# Editing a nanobody against a TonB C-terminal domain protein

The target is a TonB C-terminal domain-containing protein, possibly just one domain of it, from an unclassified member of candidate division NC10. Its site spans a helix, an exposed strand edge and neighbouring loops.

Target: MGRGAGDAGAGTGGASLAGVLRSIRTKIEQARIYPDAARREGIQGTVDLRFRIAADGSVEAMEILRSSGHRILDEASAQTIRRAAPYPRVPGWVRLPLSYRLDR

Starting nanobody: QVKLEESGGGLVQAGGSLRLSCAASERTPSLKWMAWFRQAPGAEREFVAVIHLSEGTPYYADSVKGRFTISRDNAKVTVYLQMNNLKREDTAVYFCAVGRRIVLNDLERSFDYWGQGTQVTVSS

Computed backbone of the complex, before any changes:
């Protein structure tokens, strides 16, 4: 008997957008790796990208919309998106920036 | 330039219903999502509901799930928000918006065009 036993499963009676987007964001954050070579050279930047999620949650397409100016960060970002799959499905493109900042 | 016109707002008693409409001035193939947001006095604008125009897939804010239904008209570039069992906390200006894709880190940036808003006031 208990509070918190409720199951707010996605997919029935109208899905919660916040939950789906949070799941996607969390998966990406957990898969992020700041490349060691980039950290050693003080390389920072932001990669702006978009990707599409297939029905099985895999990445079916991905595009860099704005490069960080550094291939090492751009490639790390693409690898992060693929590594974080599977995702809950959302139709169409999902867009986000990935920022790489060093401690001050 | 797409213009959005909301209608259907007004004054209603708690427990009542309203249906909002939003019509786009023209069809643009790249626009895939239409949504409703709302803003109460002194608060930040918040997401209410969104629908994917071609797939018809709807999503909702947790606060309105089960009470509000977003739908689209296949013959027009028009979306509706059926609001049932209205509560005082639903009082706000409701904005229609349309956009191309979901921006994960800032949902409002998903939407390129916004309407002027329509007032919904829930009394008692």
């Amino acid at each position: 008997m208990g509070r918190g036993a409720g199951d707010a499963g996605a997919g029935t009676g109208g899905a919660s957008l916040a939950g789906v987007l949070r799941s996607i964001r969390t998966k990406i954050e957990q898969a992020r790796i700041y490349p060691d070579a980039a950290r050693r050279e003080g390389i920072q930047g932001t990669v702006d990208l978009r990707f599409r999620i297939a029905a099985d949650g895999s990445v079916e397409a991905m595009e860099i919309l704005r490069s960080s100016g550094h291939r090492i960060l751009d490639e790390a970002s693409a690898q992060t998106i693929r590594r974080a799959a599977p995702y809950p499905r959302v139709p169409g493109w999902v867009r986000l920036p990935l920022s790489y900042r060093l401690d001050r | 330039q797409v213009k959005l016109e909301e209608s259907g707002g007004g004054l209603v008693q708690a427990g009542g219903s309203l249906r909002l409409s939003c019509a786009a001035s023209e069809r643009t193939p790249s626009l895939k999502w239409m949504a409703w947001f709302r803003q109460a006095p002194g608060a930040e604008r918040e997401f209410v509901a969104v629908i994917h125009l071609s797939e018809g897939t709807p999503y909702y804010a947790d606060s309105v799930k089960g009470r509000f239904t977003i739908s689209r008209d296949n013959a027009k570039v028009t979306v509706y928000l059926q609001m049932n069992n209205l509560k005082r906390e639903d009082t706000a200006v409701y904005f229609c918006a349309v956009g191309r894709r979901i921006v994960l880190n800032d949902l409002e940036r998903s939407f390129d065009y916004w309407g002027q808003g329509t007032q919904v006031t829930v009394s008692s």

Numbering is sequential along each chain, and residues belong to the binder unless marked as the target's. Initially, CDR3 pairs with the strand carrying target Trp93 and Arg95, while CDR2 and the framework cover target Ala15, Leu17 and Pro91.

All structures and outcomes here are computed, not measured. Each trial edits the parent, meaning the best design so far.

## Trial 1

Q: True or false: Tyr59Val changes predicted binding very little.

A: False; it improves. In CDR2, tyrosine touches target Ala15, Leu17 and Pro91 and hydrogen-bonds to the backbone of target Arg89. Valine instead sits against target Leu17 and Val90 in a shifted pose. Glu55 loses its salt bridge to target Arg89, but Pro58 gains a backbone hydrogen bond with target Ala15. The smaller side chain may let this surface settle closer. This becomes the parent.

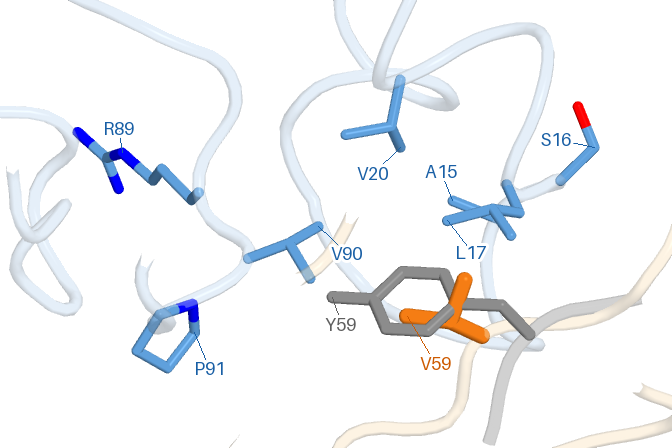
Tyr59Val near target Leu17, Val90 and Pro91, with the old side chain gray, the new one orange and target residues blue. Dashes in these pictures mark polar contacts in a single prediction; some don't hold up in repeat predictions, and the text doesn't count them.

## Trial 2

Q: Does His52Phe show enhanced predicted affinity over the parent?

A: No, greatly diminished, and no reliable pose emerges. His52, in CDR2, has no steady target contact in this parent, so contacts do not explain the loss.

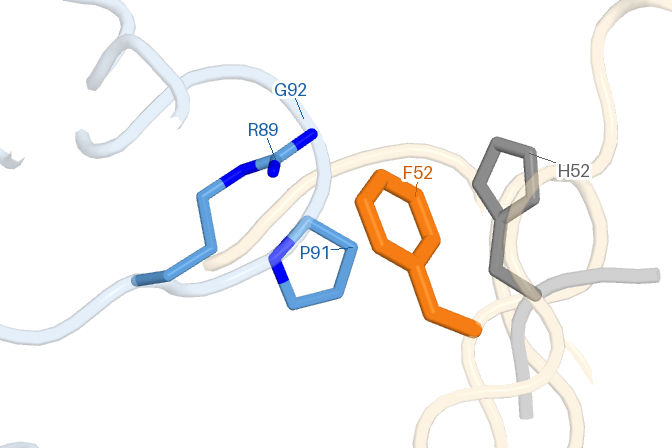
His52Phe near target Arg89, Pro91 and Gly92.

## Trial 3

Q: Is the binder expected to bind better with Pro58Thr + Arg101Glu + Asn105Asp?

A: No, far worse. In CDR3, Glu101 forms salt bridges with target Arg50 and Arg95, but Asp105 loses asparagine's contact with target Leu21 and hydrogen bond to the target Arg95 backbone. The pose shifts, and positions 58 and 60 lose their backbone bonds to the target. Charge pairing apparently cannot repay these losses.

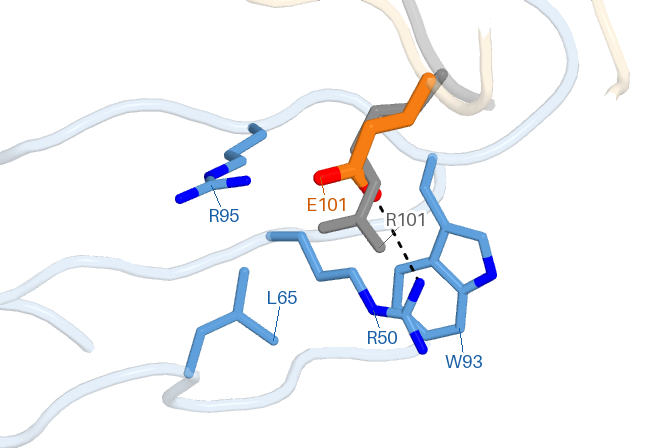
Arg101Glu near target Arg50 and Arg95, with the parent overlaid on the new pose.

## Trial 4

Q: True or false: His52Phe + Asn105Asp barely alters modelled binding.

A: False; it deteriorates sharply, leaving the pose uncertain. His52Phe is already damaging alone, so the aspartate's share is unknown.

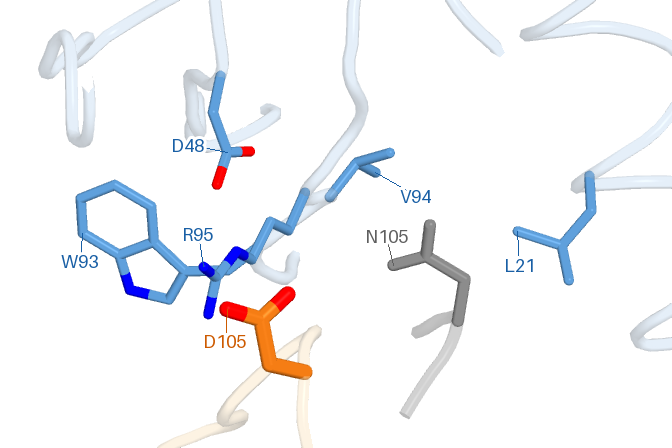
Asn105Asp near target Leu21 and Arg95, overlaid on the parent's pose.

## Trial 5

Q: Does Glu55Ser + Pro58Val + Val103Ile enhance computed affinity?

A: Yes, it does. Ser55 gives up marginal CDR2 contacts, Val58 keeps the backbone bond to target Ala15 while leaving target Gly14, and Ile103 in CDR3 still rests on target Trp93. These small differences do not explain the gain or single out an edit. All three carry forward.

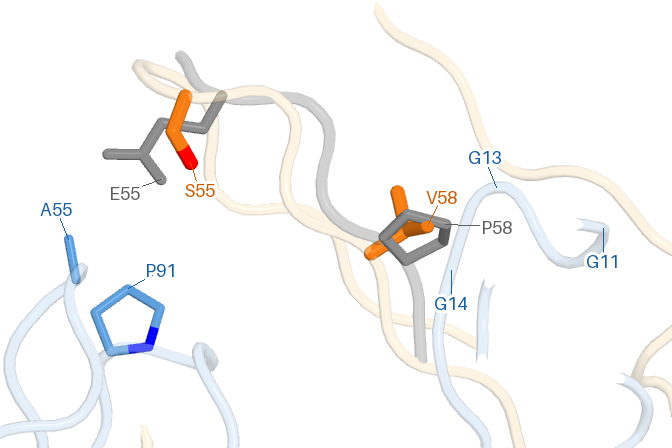
Pro58Val and Glu55Ser with target Gly14, Ala55 and Pro91.

## Trial 6

Q: Is predicted binding better with Val58Thr + Ile103Val + Asn105Asp?

A: No, much worse, with no dependable pose. Aspartate lacks asparagine's hydrogen-bond donor, which could cost the bond to the target Arg95 backbone, though the other edits may contribute.

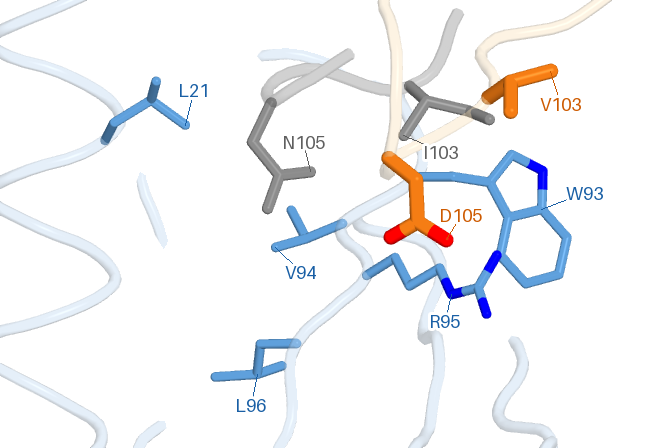
Asn105Asp and Ile103Val near target Trp93 and Arg95, overlaid on the parent's pose.

## Trial 7

Q: True or false: Ile103Tyr + Asn105Gln leaves expected binding much like the parent's.

A: False; it deteriorates greatly. Tyr103 still touches target Trp93, and Gln105 keeps asparagine's contacts while adding target Val94. However, Leu104 loses that same valine, and Val58 loses its backbone bond to target Ala15. The larger residues may displace their neighbours.

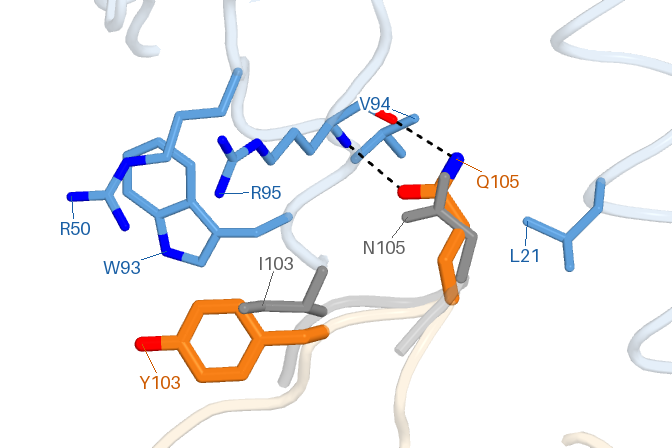
Asn105Gln and Ile103Tyr near target Leu21, Trp93 and Val94.

## Trial 8

Q: Does Val58Pro + Leu104Trp + Leu107Ile show enhanced modelled affinity?

A: No, diminished. In CDR3, Trp104 retains leucine's contacts with target Val90 and Val94 and also reaches target Leu17 and Leu21. Yet positions 58 and 107 lose steady contact, and Asn105 leaves target Leu21. The big ring's gains seem to be outweighed elsewhere.

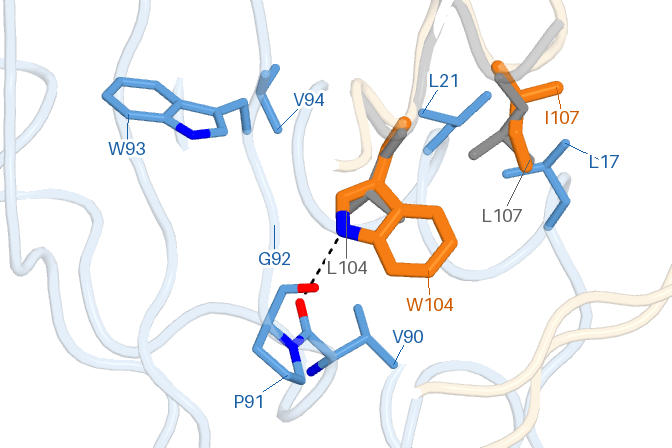
Leu104Trp and Leu107Ile near target Leu17, Leu21 and Val94.

## Trial 9

Q: Is the binder predicted to bind better with Trp33Thr + Leu104Tyr?

A: No, far worse, and its placement is unreliable. The edits remove the CDR1 ring lying on target Pro91 and introduce a hydroxyl where leucine meets target valines. Either could weaken nonpolar packing.

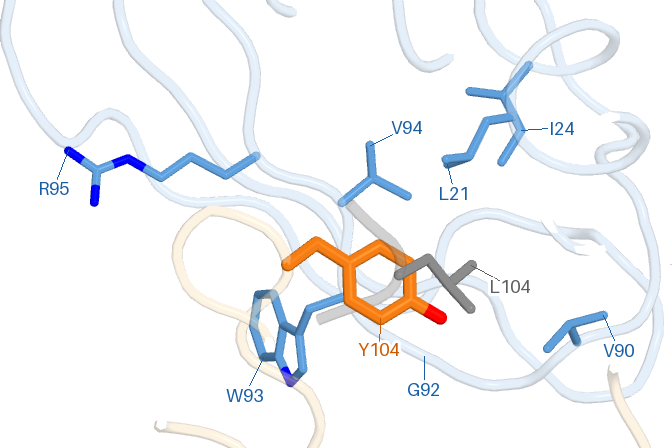
Leu104Tyr near target Val90 and Val94, overlaid on the parent's pose.

## Trial 10

Q: True or false: Val58Asn + Leu104Val + Leu107Tyr has little effect on computed binding.

A: False; it falls steeply, without a convincing pose. Valine may be too short to span target Val90 and Val94, and tyrosine too bulky where Leu107 meets target Leu17, but no edit is isolated.

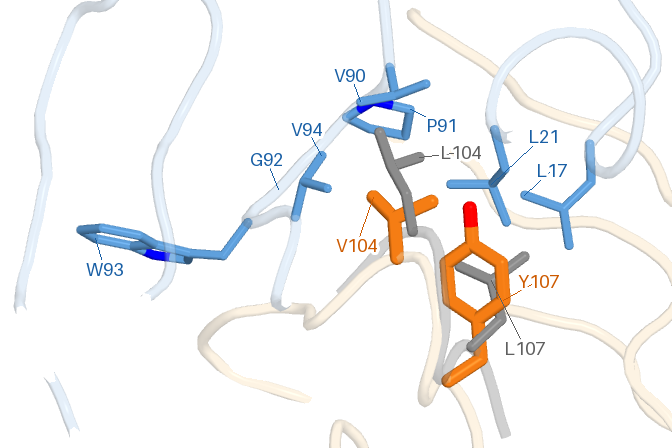
Leu104Val and Leu107Tyr with target Leu17, Val90 and Val94.

## Trial 11

Q: Does His52Phe enhance predicted affinity in the current parent?

A: No, it is again greatly diminished, with an uncertain pose. His52 now touches target Pro91, but the edit fails with or without that contact, suggesting that histidine's size or polarity supports the binder's own shape.

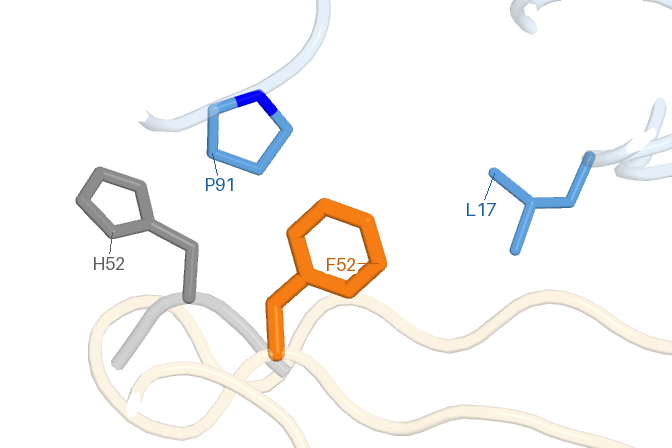
His52Phe with target Leu17 and Pro91.

## Trial 12

Q: Is modelled binding better with Val59Ile + Arg101Ser + Ile103Pro?

A: No, much worse, and no trustworthy complex appears. Both Arg101 and Ile103 lie against target Trp93 in the parent. Serine has less reach and proline may distort the paired strand, while Ile59's role is unresolved.

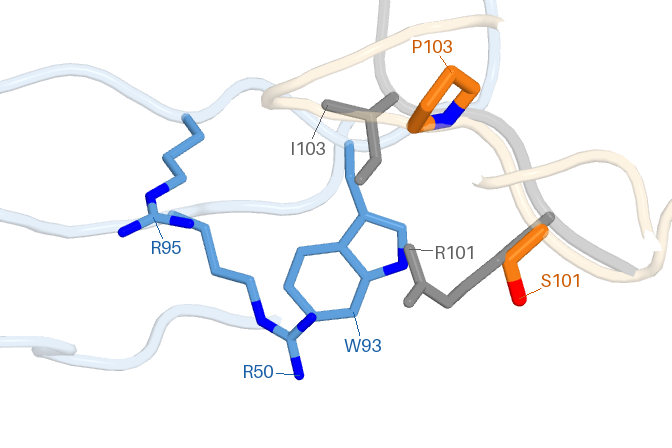
Arg101Ser and Ile103Pro near target Trp93, overlaid on the parent's pose.

## Trial 13

Q: True or false: Arg101Glu alone changes predicted binding very little.

A: False; it deteriorates severely, and the pose becomes doubtful. Arg101 sits near the like-charged target Arg50, so reversing its charge looks attractive. Its packing on target Trp93, or a role in shaping CDR3, may matter more.

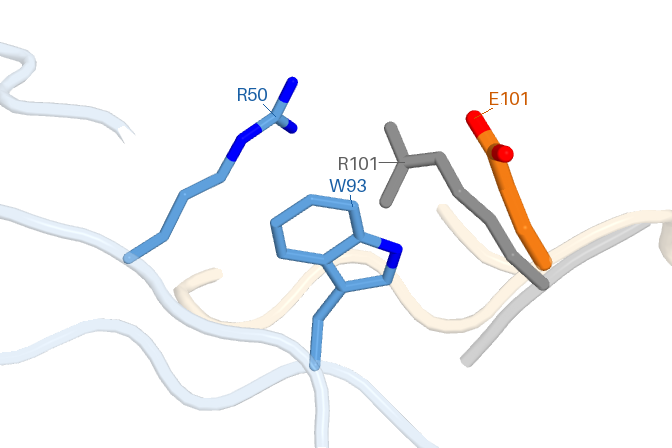
Arg101Glu near target Arg50 and Trp93, overlaid on the parent's pose.

## Trial 14

Q: Does Ile102Val + Ile103Phe show enhanced computed affinity?

A: Yes, enhanced. Val102 preserves the backbone bond with target Trp93. Phe103 keeps contact with that tryptophan and adds target Arg50 and Arg95, while Leu104 gains target Gly92. A flat ring plausibly suits this surface of indole and guanidinium groups, although neither edit is tested alone. Both enter the parent.

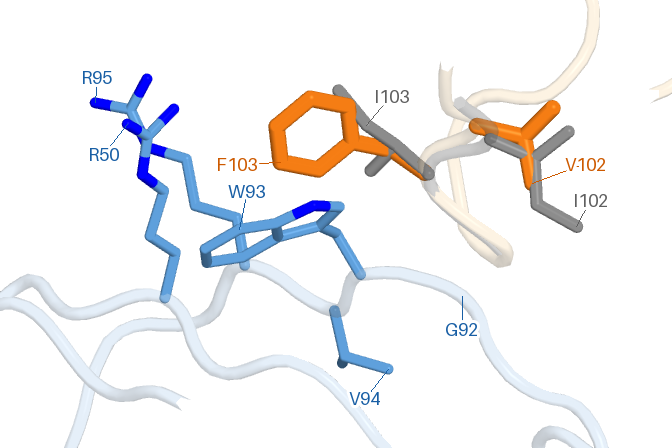
Ile103Phe and Ile102Val near target Arg50, Trp93 and Arg95.

## Trial 15

Q: Is binding expected to be better with His52Tyr + Leu104Asn?

A: No, far worse, with no settled pose. Polar asparagine probably suits target Val90 and Val94 less well than leucine, and tyrosine enlarges the sensitive position 52.

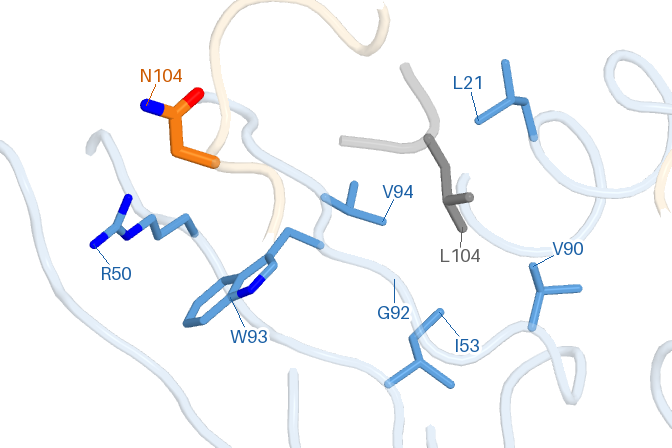
Leu104Asn near target Val90 and Val94, overlaid on the parent's pose.

## Trial 16

Q: True or false: Thr57Leu makes little difference to modelled binding.

A: False; it drops sharply. Thr57 in CDR2 rests against target Val90 and Pro91. Leucine instead meets target Leu21 in a shifted pose, and Leu104 loses target Val94. The original space may be too small for leucine.

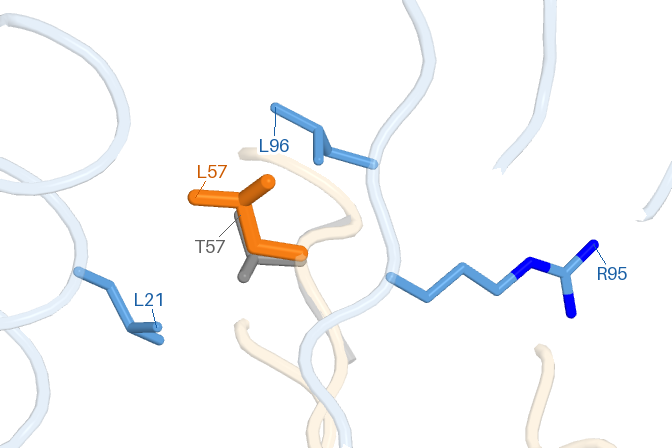
Thr57Leu near target Leu21, with the parent overlaid on the new pose.

## Trial 17

Q: Does Asn105Trp enhance predicted affinity?

A: No, it is greatly diminished, and the binder cannot be placed reliably. A bulky indole probably cannot reproduce the small amide's fit against target Leu21 and its bond to the target Arg95 backbone.

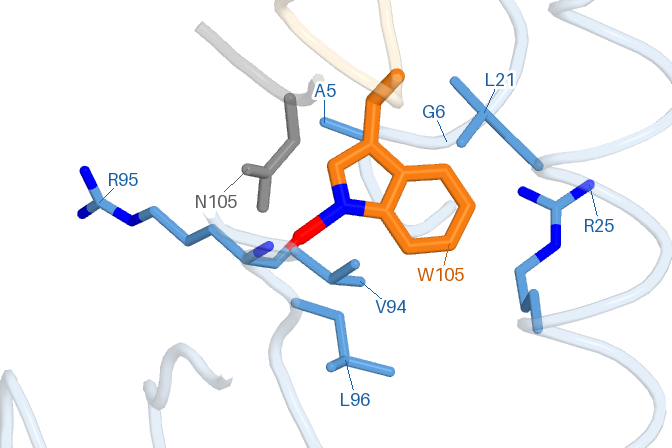
Asn105Trp with target Leu21, Arg25 and Arg95.

## Trial 18

Q: Is computed binding better with His52Tyr + Phe103Trp + Leu104Thr?

A: No, much worse, with the pose unresolved. Threonine offers target Val90 and Val94 less nonpolar surface than leucine, though either enlarged ring could also be responsible.

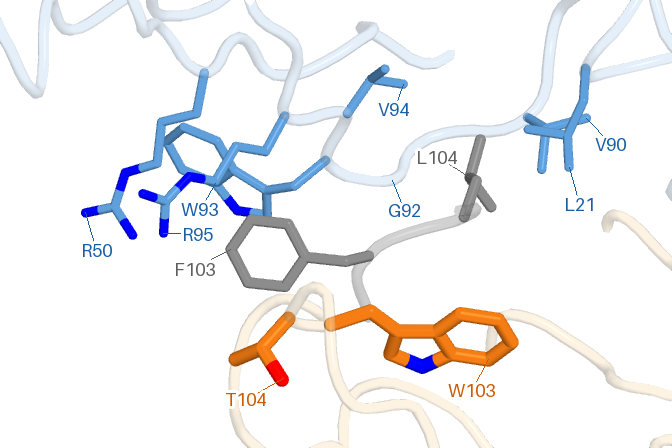
Leu104Thr and Phe103Trp near target Trp93 and Val94, overlaid on the parent's pose.

## Trial 19

Q: True or false: Thr57Trp + Leu107Ser scarcely changes predicted binding.

A: False; it deteriorates heavily, and no credible pose remains. Tryptophan may crowd target Val90 and Pro91, while serine removes the hydrophobic side chain that meets target Leu17.

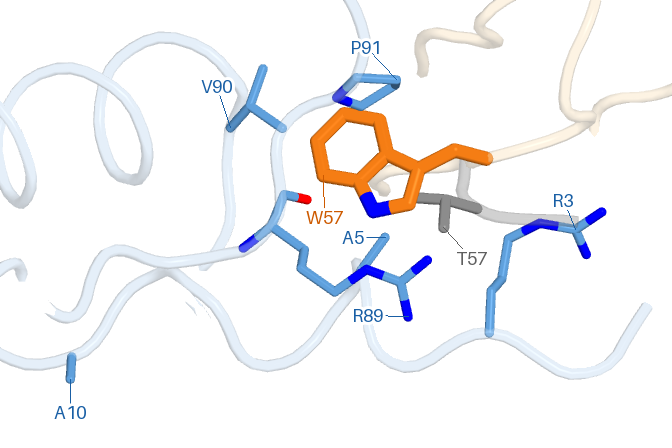
Thr57Trp with target Arg89, Val90 and Pro91.

## What this target wants

The best design comes from trial 14 and is predicted to bind far better than the start, with a confidently modelled interface. Its net edits are Glu55Ser + Pro58Val + Tyr59Val + Ile102Val + Val103Phe.

Final nanobody: QVKLEESGGGLVQAGGSLRLSCAASERTPSLKWMAWFRQAPGAEREFVAVIHLSSGTVVYADSVKGRFTISRDNAKVTVYLQMNNLKREDTAVYFCAVGRRVFLNDLERSFDYWGQGTQVTVSS

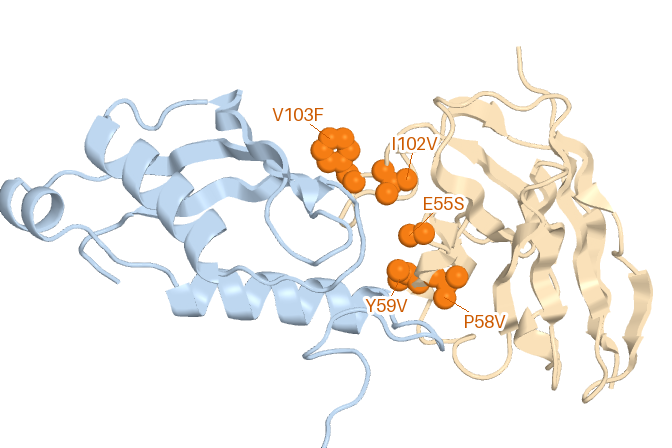
The final complex, with the target pale blue, the binder pale orange and side chains differing from the start as orange spheres.

The predictions favor a CDR3 that pairs with the target strand, with Val102 and Leu104 bonding backbone to backbone with target Trp93. They prefer arginine at 101, phenylalanine at 103 against the target's tryptophan and arginines, leucine at 104 against its valines, and a small amide at 105. The preferences at 102 to 104 rest on combined edits.

Around target Leu17, they favor nonpolar packing from Phe47, a compact Val59 and Leu107, supported by the framework's Tyr60, Asp62 and Lys65 along the adjoining target loop. Around target Pro91, they favor Trp33, His52 and a small residue such as Thr57.

The predictions argue against extra bulk at 52, 57 or 105, acidic residues at 101 or 105, and replacing Leu104. Above all, they disfavor new contacts that come at the cost of the CDR3 strand pairing or the packing around it.